A helical minibinder against a bacterial proteophosphoglycan

The target, a proteophosphoglycan sequence from Gammaproteobacteria: MSDKLNLSDLAGQVSSNDGKEKKLPPIEKWNPPFSGDLDMRIQRDGKWFYLGSEIKRQALVNLFSGILLREGDDYFLVTPVEKYRIQVEDAPFIAVLVETVEQDGRPCLKFHTNVGDTVVADSEHPIRVALDDATGEPSPYILVRRNLEALISRNVFYQLVDQAEVVSEGSNELVIHSAGCRYSLGRF

The starting 64-residue minibinder: MKKKKRKKEKKKRKRAFEYFLKKIKNPKAREIIFKELEKFDVPDPVLYVIVFYILAELLFELEQ

Predicted structure:
Amino acid sequence: MSDKLNLSDLAGQVSSNDGKEKKLPPIEKWNPPFSGDLDMRIQRDGKWFYLGSEIKRQALVNLFSGILLREGDDYFLVTPVEKYRIQVEDAPFIAVLVETVEQDGRPCLKFHTNVGDTVVADSEHPIRVALDDATGEPSPYILVRRNLEALISRNVFYQLVDQAEVVSEGSNELVIHSAGCRYSLGRF
Amino acid sequence: MKKKKRKKEKKKRKRAFEYFLKKIKNPKAREIIFKELEKFDVPDPVLYVIVFYILAELLFELEQ
């Protein structure tokens, strides 16, 4: 009987983008009251902790990632009836892989996050690079969905830099292209 | 004062959860969700309810 549901199948649909749009809970339809703080933390490296212990079950992390809500500098997990504030060190997601694909004769940069998102850098999902005021260290991000960003992992960022073109009009700038959009990776 | 506010909020959450359960009209679907929840072995009741809501909403979306 096909009416048996398997959580692994549901989690796979949330965490996998096998050429399909990732299915997310419709959090935009919910307006729950603030219910307090939840002792949950997303580290800069993308690990999730609850009550100080790492949540090691990736399927559970992927499920929670689907109900993230950002309001300004605050992050929440939301349900139809409750809204809990959580801690996010930097970005809630990590872009762990990038690949170049061709669409309509144009190269596109396709990123994969640690929570199963797939996103093409374009005008609606821009890349930005922030520089640390004290160290000058770059922190690159891509807008993944809604107003949630992924921190681009160091390894992926180096791949972007390796394929970047140098534009020397007054100052040297590292530039990449995706989906017909131009993104700066920094000036030197 | 914190104790009184927390007690009122707990009662409100229980009512909301019970209302949401009634929206899942297929009792077999409820049984499936609870069976899948058991596999996670979620020790914290707050996380348990959160996982339940996520699974229920994904199930509703799949049935559409």

The site is largely hydrophobic. The target's Leu60, Leu63, Phe64 and Ile67 lie beside its strand residues Tyr50 and Tyr84 and its Thr79–Glu82 loop, while Leu5, Leu7, Leu10, Pro25 and Trp30 extend the surface. The binder engages it mainly through its second and third helices. All structures and binding effects here are computed, not measured.

The first step is p.Ile32Glu/p.Tyr53Gly/p.Glu57Asp/p.Glu61Met. Ile32 rests on target Leu5, Tyr53 on Thr79–Val81 and Glu57 on Trp30, while Glu61 grazes Pro26. Once these mutations are in the sequence, predicted affinity is higher, and the variant becomes the running best. Met61 packs against target Lys23 and Leu24, Asp57 against Trp30 and Pro80, and Glu32 against Leu7. Methionine's flexible, nonpolar chain may help offset the packing lost with Gly53.

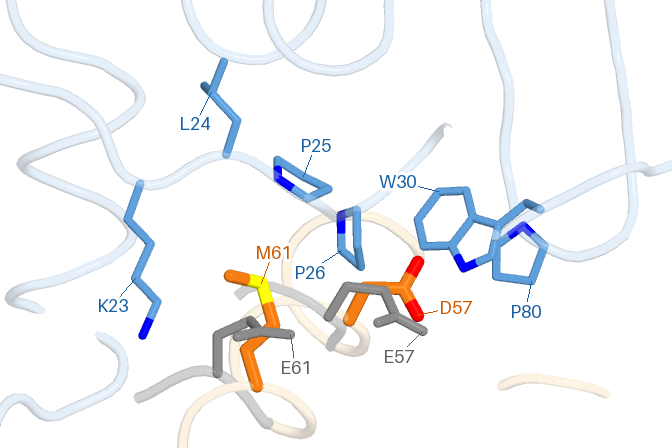
p.Glu57Asp/p.Glu61Met near target Lys23, Leu24, Trp30 and Pro80, with old side chains gray, new ones orange and target residues blue. The close-ups each come from a single predicted structure, whose polar contacts are dashed; the discussion ignores those that don't recur across predictions.

Next comes p.Lys12Arg/p.Pro43Leu. Lys12, in the first helix, hydrogen-bonds to the backbone of target Ser35, and the loop residue Pro43 brushes Leu60. With this pair, the modelled complex seems more tightly bound, and both are kept. Arg12 only skims target Ser35, Glu82 and Tyr84, and Leu43 finds no lasting partner. Binder Val42 now meets target Leu60, but the contacts explain little else.

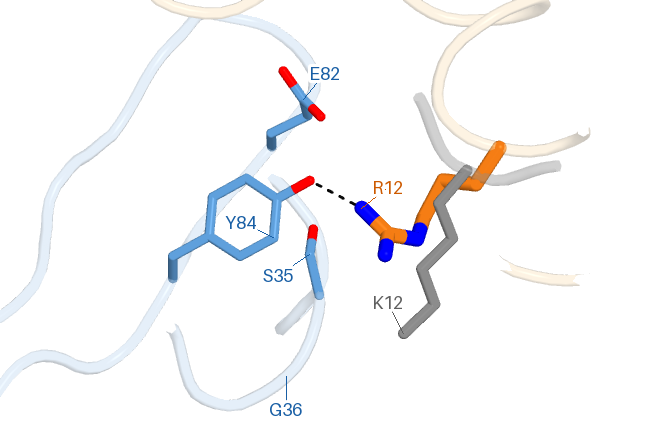
p.Lys12Arg near target Ser35, Glu82 and Tyr84.

In p.Ala16Val/p.Glu36Asp/p.Leu59His, Ala16 starts against target Glu82. Glu36, in the second helix, touches Leu7 and hydrogen-bonds to Ser8, and Leu59 also touches Leu7. The mutations render the binder far less sticky in the prediction and are dropped. No reliable pose emerges. A shorter acid and a polar ring may both cover target Leu7 poorly.

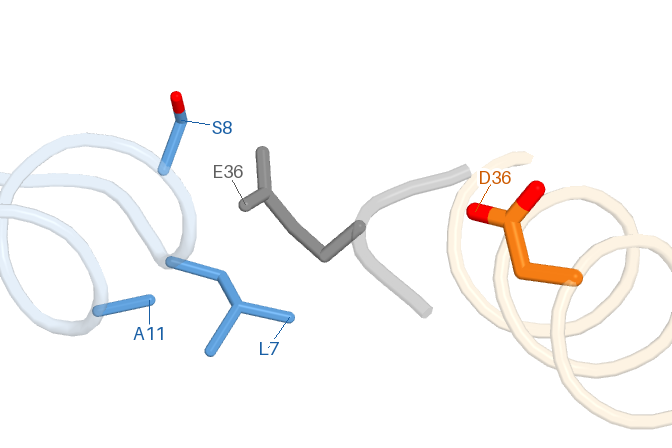
p.Glu36Asp overlaid on the earlier design's pose, near target Leu7, Ser8 and Ala11.

The step p.Asp41Trp/p.Leu47Met/p.Val51Ala alters a loop residue that grazes target Arg57 and two third-helix residues: Leu47 lies on Tyr50 and Phe64, and Val51 on Leu63 and Phe64. The result is predicted to be a much looser binder than the running best, which stands. Its placement is uncertain. Alanine could leave a cavity over target Phe64, though the other mutations may also contribute.

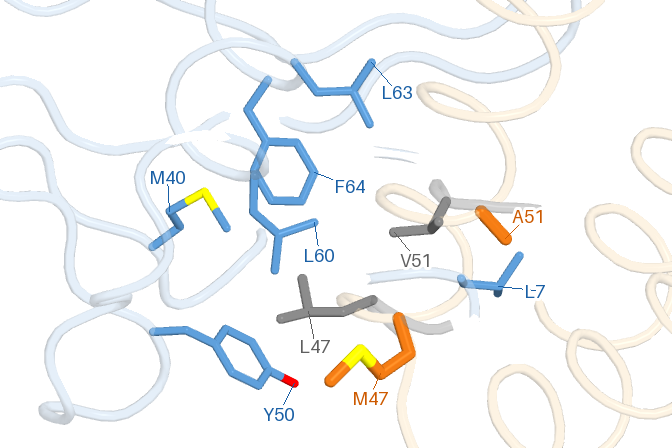
p.Leu47Met/p.Val51Ala near target Tyr50, Leu63 and Phe64.

The pair p.Phe40Lys/p.Val46Glu replaces Phe40, which covers target Ser15, Ala59, Leu60 and Leu63 and makes a backbone hydrogen bond to Arg57, and Val46, which skims Leu38 and Tyr50. Following these mutations, the computed complex is far less stable, and neither is retained. The binder has no dependable pose, plausibly because burying charges against leucines costs them their hydration.

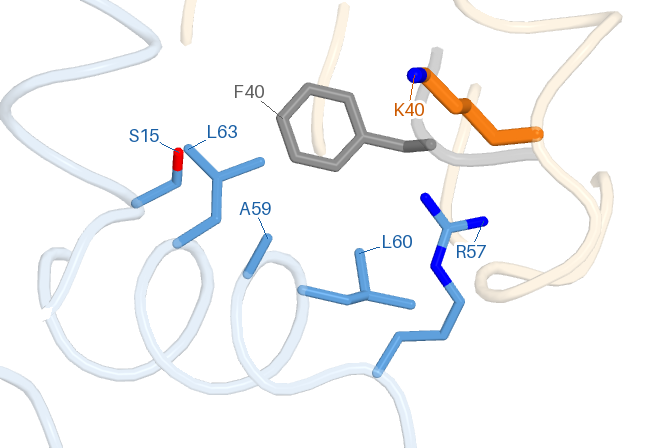
p.Phe40Lys overlaid on the earlier design's pose, near target Arg57, Leu60 and Leu63.

In p.Val42Asp/p.Gly53Tyr, the loop's Val42 starts on target Leu60, while Gly53 has no steady partner. All told, the variant is predicted to bind more strongly and becomes the running best. Asp42 forms a salt bridge with target Arg57, Leu43 takes over Leu60, and the restored Tyr53 again covers Thr79–Val81. Both charge pairing and ring packing could help, and the earlier gain may have come despite the glycine.

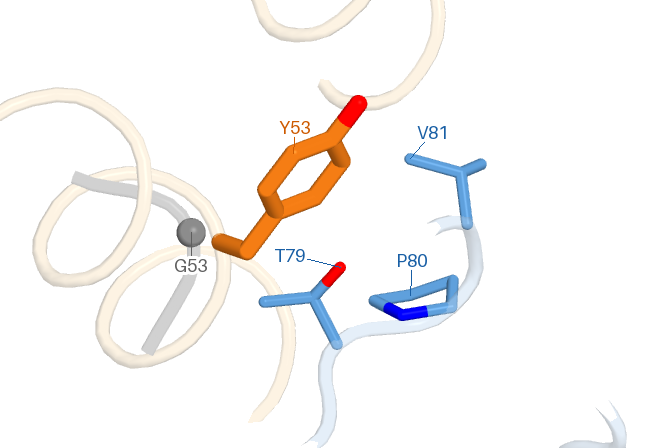
p.Gly53Tyr beside target Thr79, Pro80 and Val81.

The next step, p.Glu36Thr/p.Leu47Val/p.Leu58Phe, changes the residues lying on target Leu7 and Ser8, on Tyr50 and Phe64, and on Leu10 and Pro25, respectively. With these in place, predicted affinity is much lower, so they are discarded. No convincing pose is found. Threonine and valine are shorter and less favorable in helices, and phenylalanine may crowd a space that fits leucine.

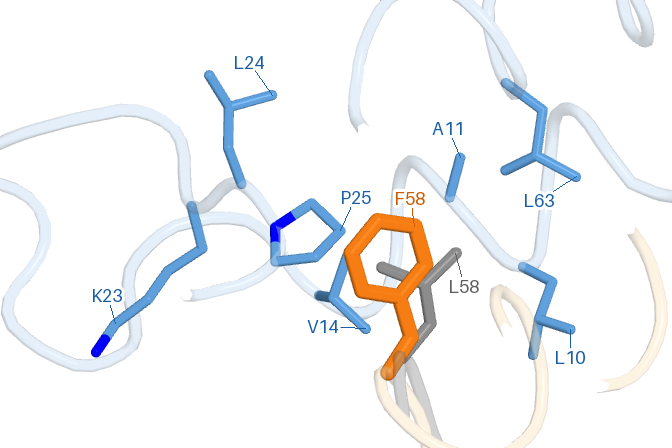
p.Leu58Phe near target Leu10, Pro25 and Leu63.

In p.Glu32Asp/p.Glu36Leu/p.Asp57Ala, Glu32 initially hydrogen-bonds to the backbone of target Leu7, Glu36 touches Leu7 and Ser8, and Asp57 touches Trp30. The modelled complex seems far more loosely bound, and the running best stays. Asp32 only brushes target Leu5, Leu36 meets Leu7 and Leu10, and Ala57 keeps Trp30. Added hydrophobic contact apparently cannot compensate, perhaps because the backbone hydrogen bond is lost.

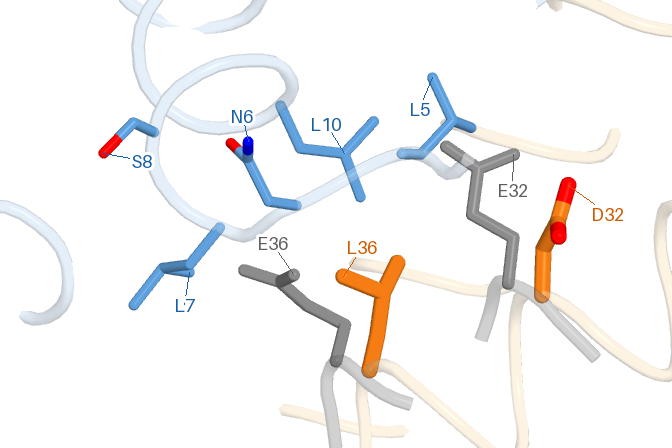
p.Glu32Asp/p.Glu36Leu beside target Leu5, Leu7, Ser8 and Leu10.

The step p.Glu36Ala/p.Asp42Ser/p.Leu47Ile/p.Leu58Gln replaces Glu36 at target Leu7 and Ser8, Asp42 at Arg57, Leu47 at Tyr50 and Phe64, and Leu58 at Leu10 and Pro25. These mutations make the binder much less sticky in the model and are set aside. The pose is unresolved. Serine cannot supply the salt bridge, and isoleucine branches differently from leucine, but no single cause can be assigned.

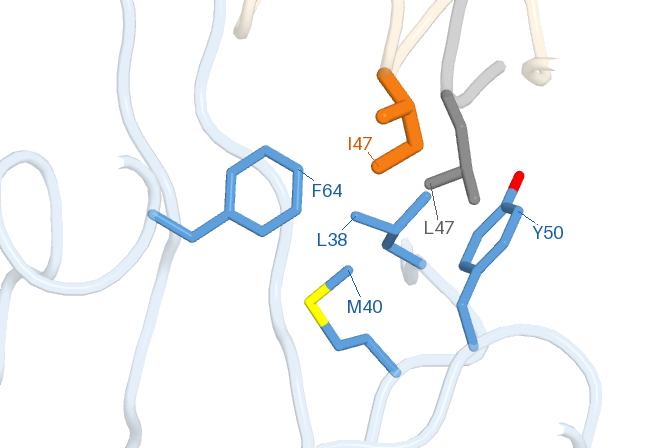
p.Leu47Ile near target Leu38, Met40, Tyr50 and Phe64.

Under evaluation next is p.Phe40Tyr/p.Asp44Pro/p.Leu59Val. Phe40 lies on target Arg57, Leu60 and Leu63, Asp44 hydrogen-bonds to Tyr50, and Leu59 grazes Leu7. The result is a tighter predicted binder than the running best and replaces it. Tyr40 keeps target Arg57 and Leu60, Pro44 packs on Tyr50, Val59 reaches Leu5, and Val46 settles against Leu38 and Tyr84. Proline may stiffen the loop while tyrosine preserves aromatic cover.

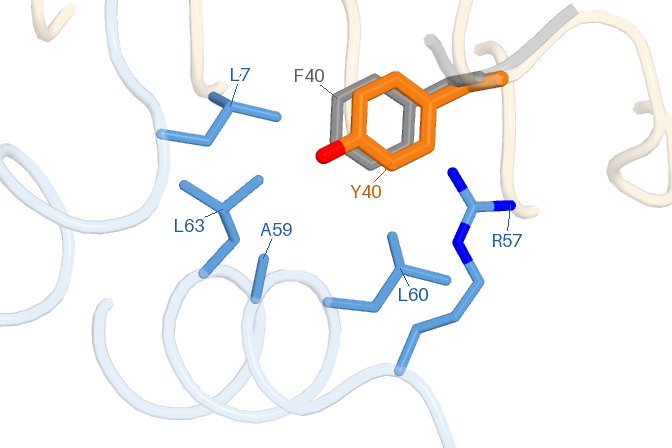
p.Phe40Tyr near target Arg57, Leu60 and Leu63.

In p.Asp42His/p.Pro44Asp/p.Ile50Gln, Asp42 begins paired with target Arg57, Pro44 against Tyr50, and Ile50 against Phe64, Thr79 and Tyr84. Following these mutations, the predicted complex is much less stable, and they are dropped. No trustworthy pose results. Since earlier designs accommodate Asp44, the likelier causes are the lost acid at 42 and a polar amide on the hydrophobic face.

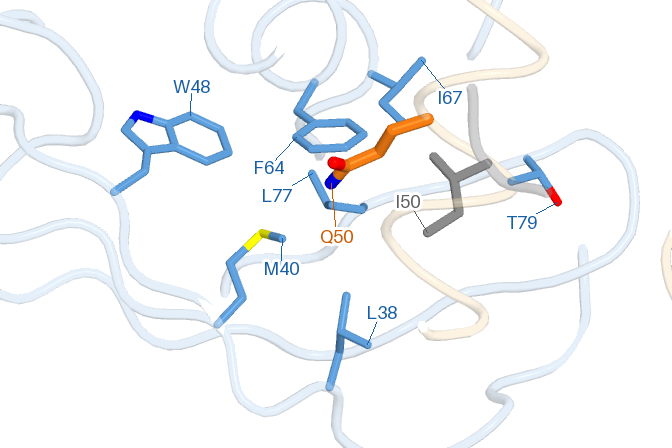
p.Ile50Gln overlaid on the earlier design's pose, near target Phe64, Ile67 and Thr79.

Then comes p.Tyr19Asn/p.Glu32Lys/p.Tyr40Gln/p.Asp57Asn. Tyr19 rests on target Pro80, Glu32 skims Leu5, Tyr40 covers Arg57 and Leu60, and Asp57 touches Trp30. Overall, the variant is expected to bind far more weakly and is not kept. Lys32 hydrogen-bonds to the backbone of target Ser2, Gln40 to Arg57, and Asn57 stays on Trp30. Asn19 loses contact, however, and Arg12 leaves target Glu82 and Tyr84. The new hydrogen bonds seem a poor exchange for aromatic packing.

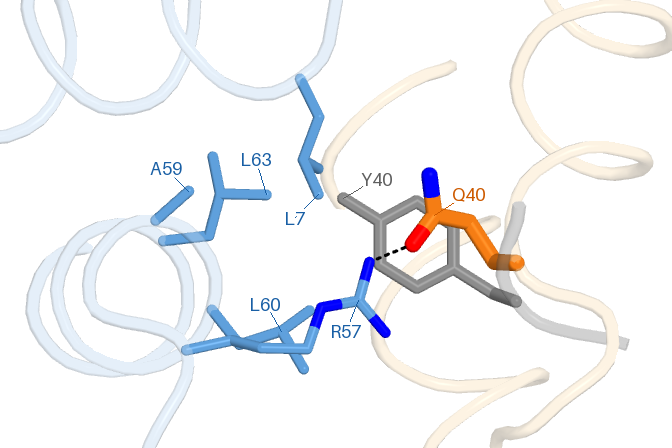
p.Tyr40Gln near target Arg57, Leu60 and Leu63.

The step p.Pro27Lys/p.Leu58Lys/p.Glu63Leu changes Leu58, which lies on target Leu10 and Pro25, and two residues without steady contacts. Once they are introduced, computed affinity is lower, leaving the running best in place. Lys58 packs against target Leu10 and hydrogen-bonds to its backbone but gives up Pro25, while the other two remain unengaged. Lysine's chain may only partly imitate leucine.

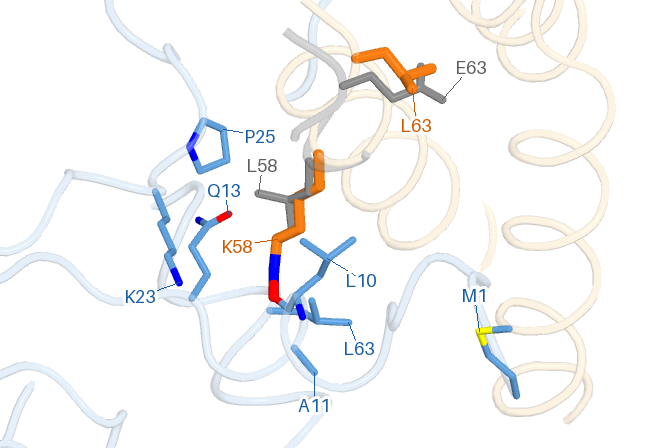
p.Leu58Lys/p.Glu63Leu near target Leu10, Lys23 and Pro25.

In p.Asp57Val/p.Glu63Leu, Asp57 starts on target Trp30, and Glu63 has no lasting partner. With this pair, the modelled complex seems more loosely bound, and the variant is discarded. Val57 reaches target Pro25, Trp30 and Pro80, but Arg12 loses its salt bridge to Glu82 and hydrogen bond to Tyr84. That loss, or trading a soluble glutamate for an unengaged leucine, may outweigh the added packing.

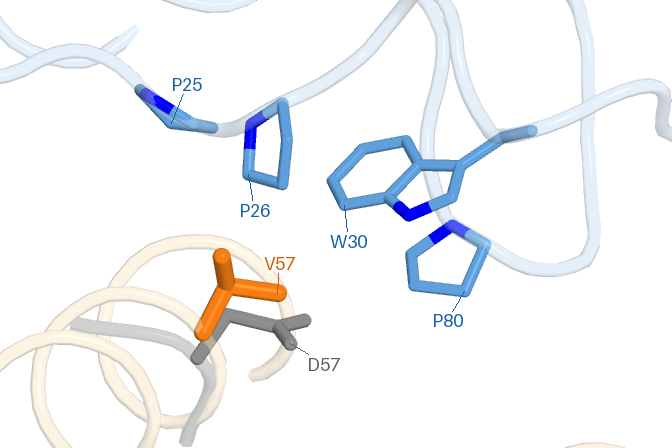
p.Asp57Val near target Pro25, Trp30 and Pro80.

The pair p.Glu9Phe/p.Asp57Val again replaces the aspartate on target Trp30, now alongside a first-helix residue with no steady contact. It leaves the binder about as sticky as before in the prediction, so the running best holds. Val57 makes the same contacts as in the previous step, and Phe9 finds no partner. The comparison suggests that binder Leu63 was a liability, though it does not isolate it.

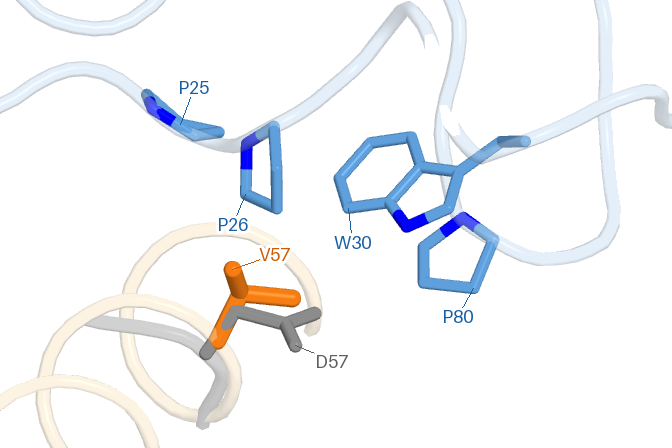
p.Asp57Val beside target Pro25, Pro26, Trp30 and Pro80.

In p.Ile33Val/p.Val46Asn/p.Asp57Val, Ile33 has no steady target contact, Val46 lies on target Leu38 and Tyr84, and Asp57 on Trp30. The resulting design is predicted to bind more tightly than the running best and succeeds it. Asn46 hydrogen-bonds to target Tyr50, Val57 again spans Pro25, Trp30 and Pro80, and Val33 stays unengaged. Because valine at 57 brought no gain with its earlier companions, Asn46 or Val33 probably contributes.

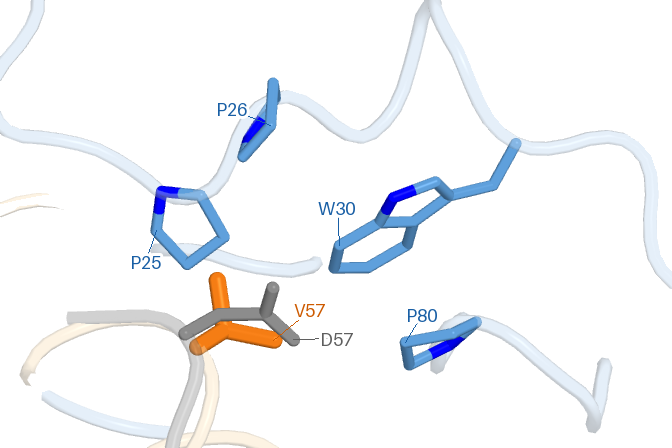
p.Asp57Val with target Pro25, Trp30 and Pro80 alongside.

This design is the best overall, with a confidently modelled interface and much stronger predicted binding than the start: MKKKKRKKEKKRRKRAFEYFLKKIKNPKAREEVFKELEKYDDLPPNLYVIVFYILAVLVFMLEQ

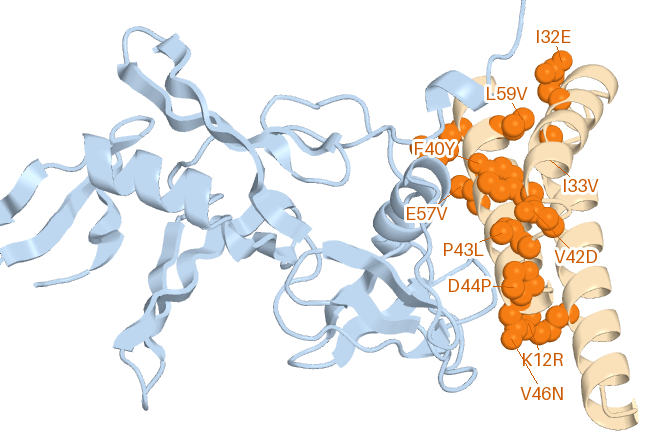
The whole final complex, with the target pale blue, the binder pale orange and side chains that differ from the start as orange spheres.

The predictions favor a hydrophobic third helix, with binder Leu47, Ile50, Val51 and Ile54 around target Phe64. Tyr53 covers the target's Thr79–Val81 loop, Val57 and Leu58 flank its Pro25, and Met61 reaches its Lys23 and Leu24. They also favor an aromatic ring at binder position 40 over target Leu60, and polar partners at the rim: binder Asp42 for target Arg57, Asn46 for Tyr50, and Arg12 for Glu82 and Tyr84.

The predictions disfavor charged or polar replacements at binder positions 40, 50 and 58, and an unengaged leucine at 63. Every variant replacing Glu36 or Leu47 fares far worse in the model, even with conservative substitutions. Since mutations always came in groups, these preferences remain inferences.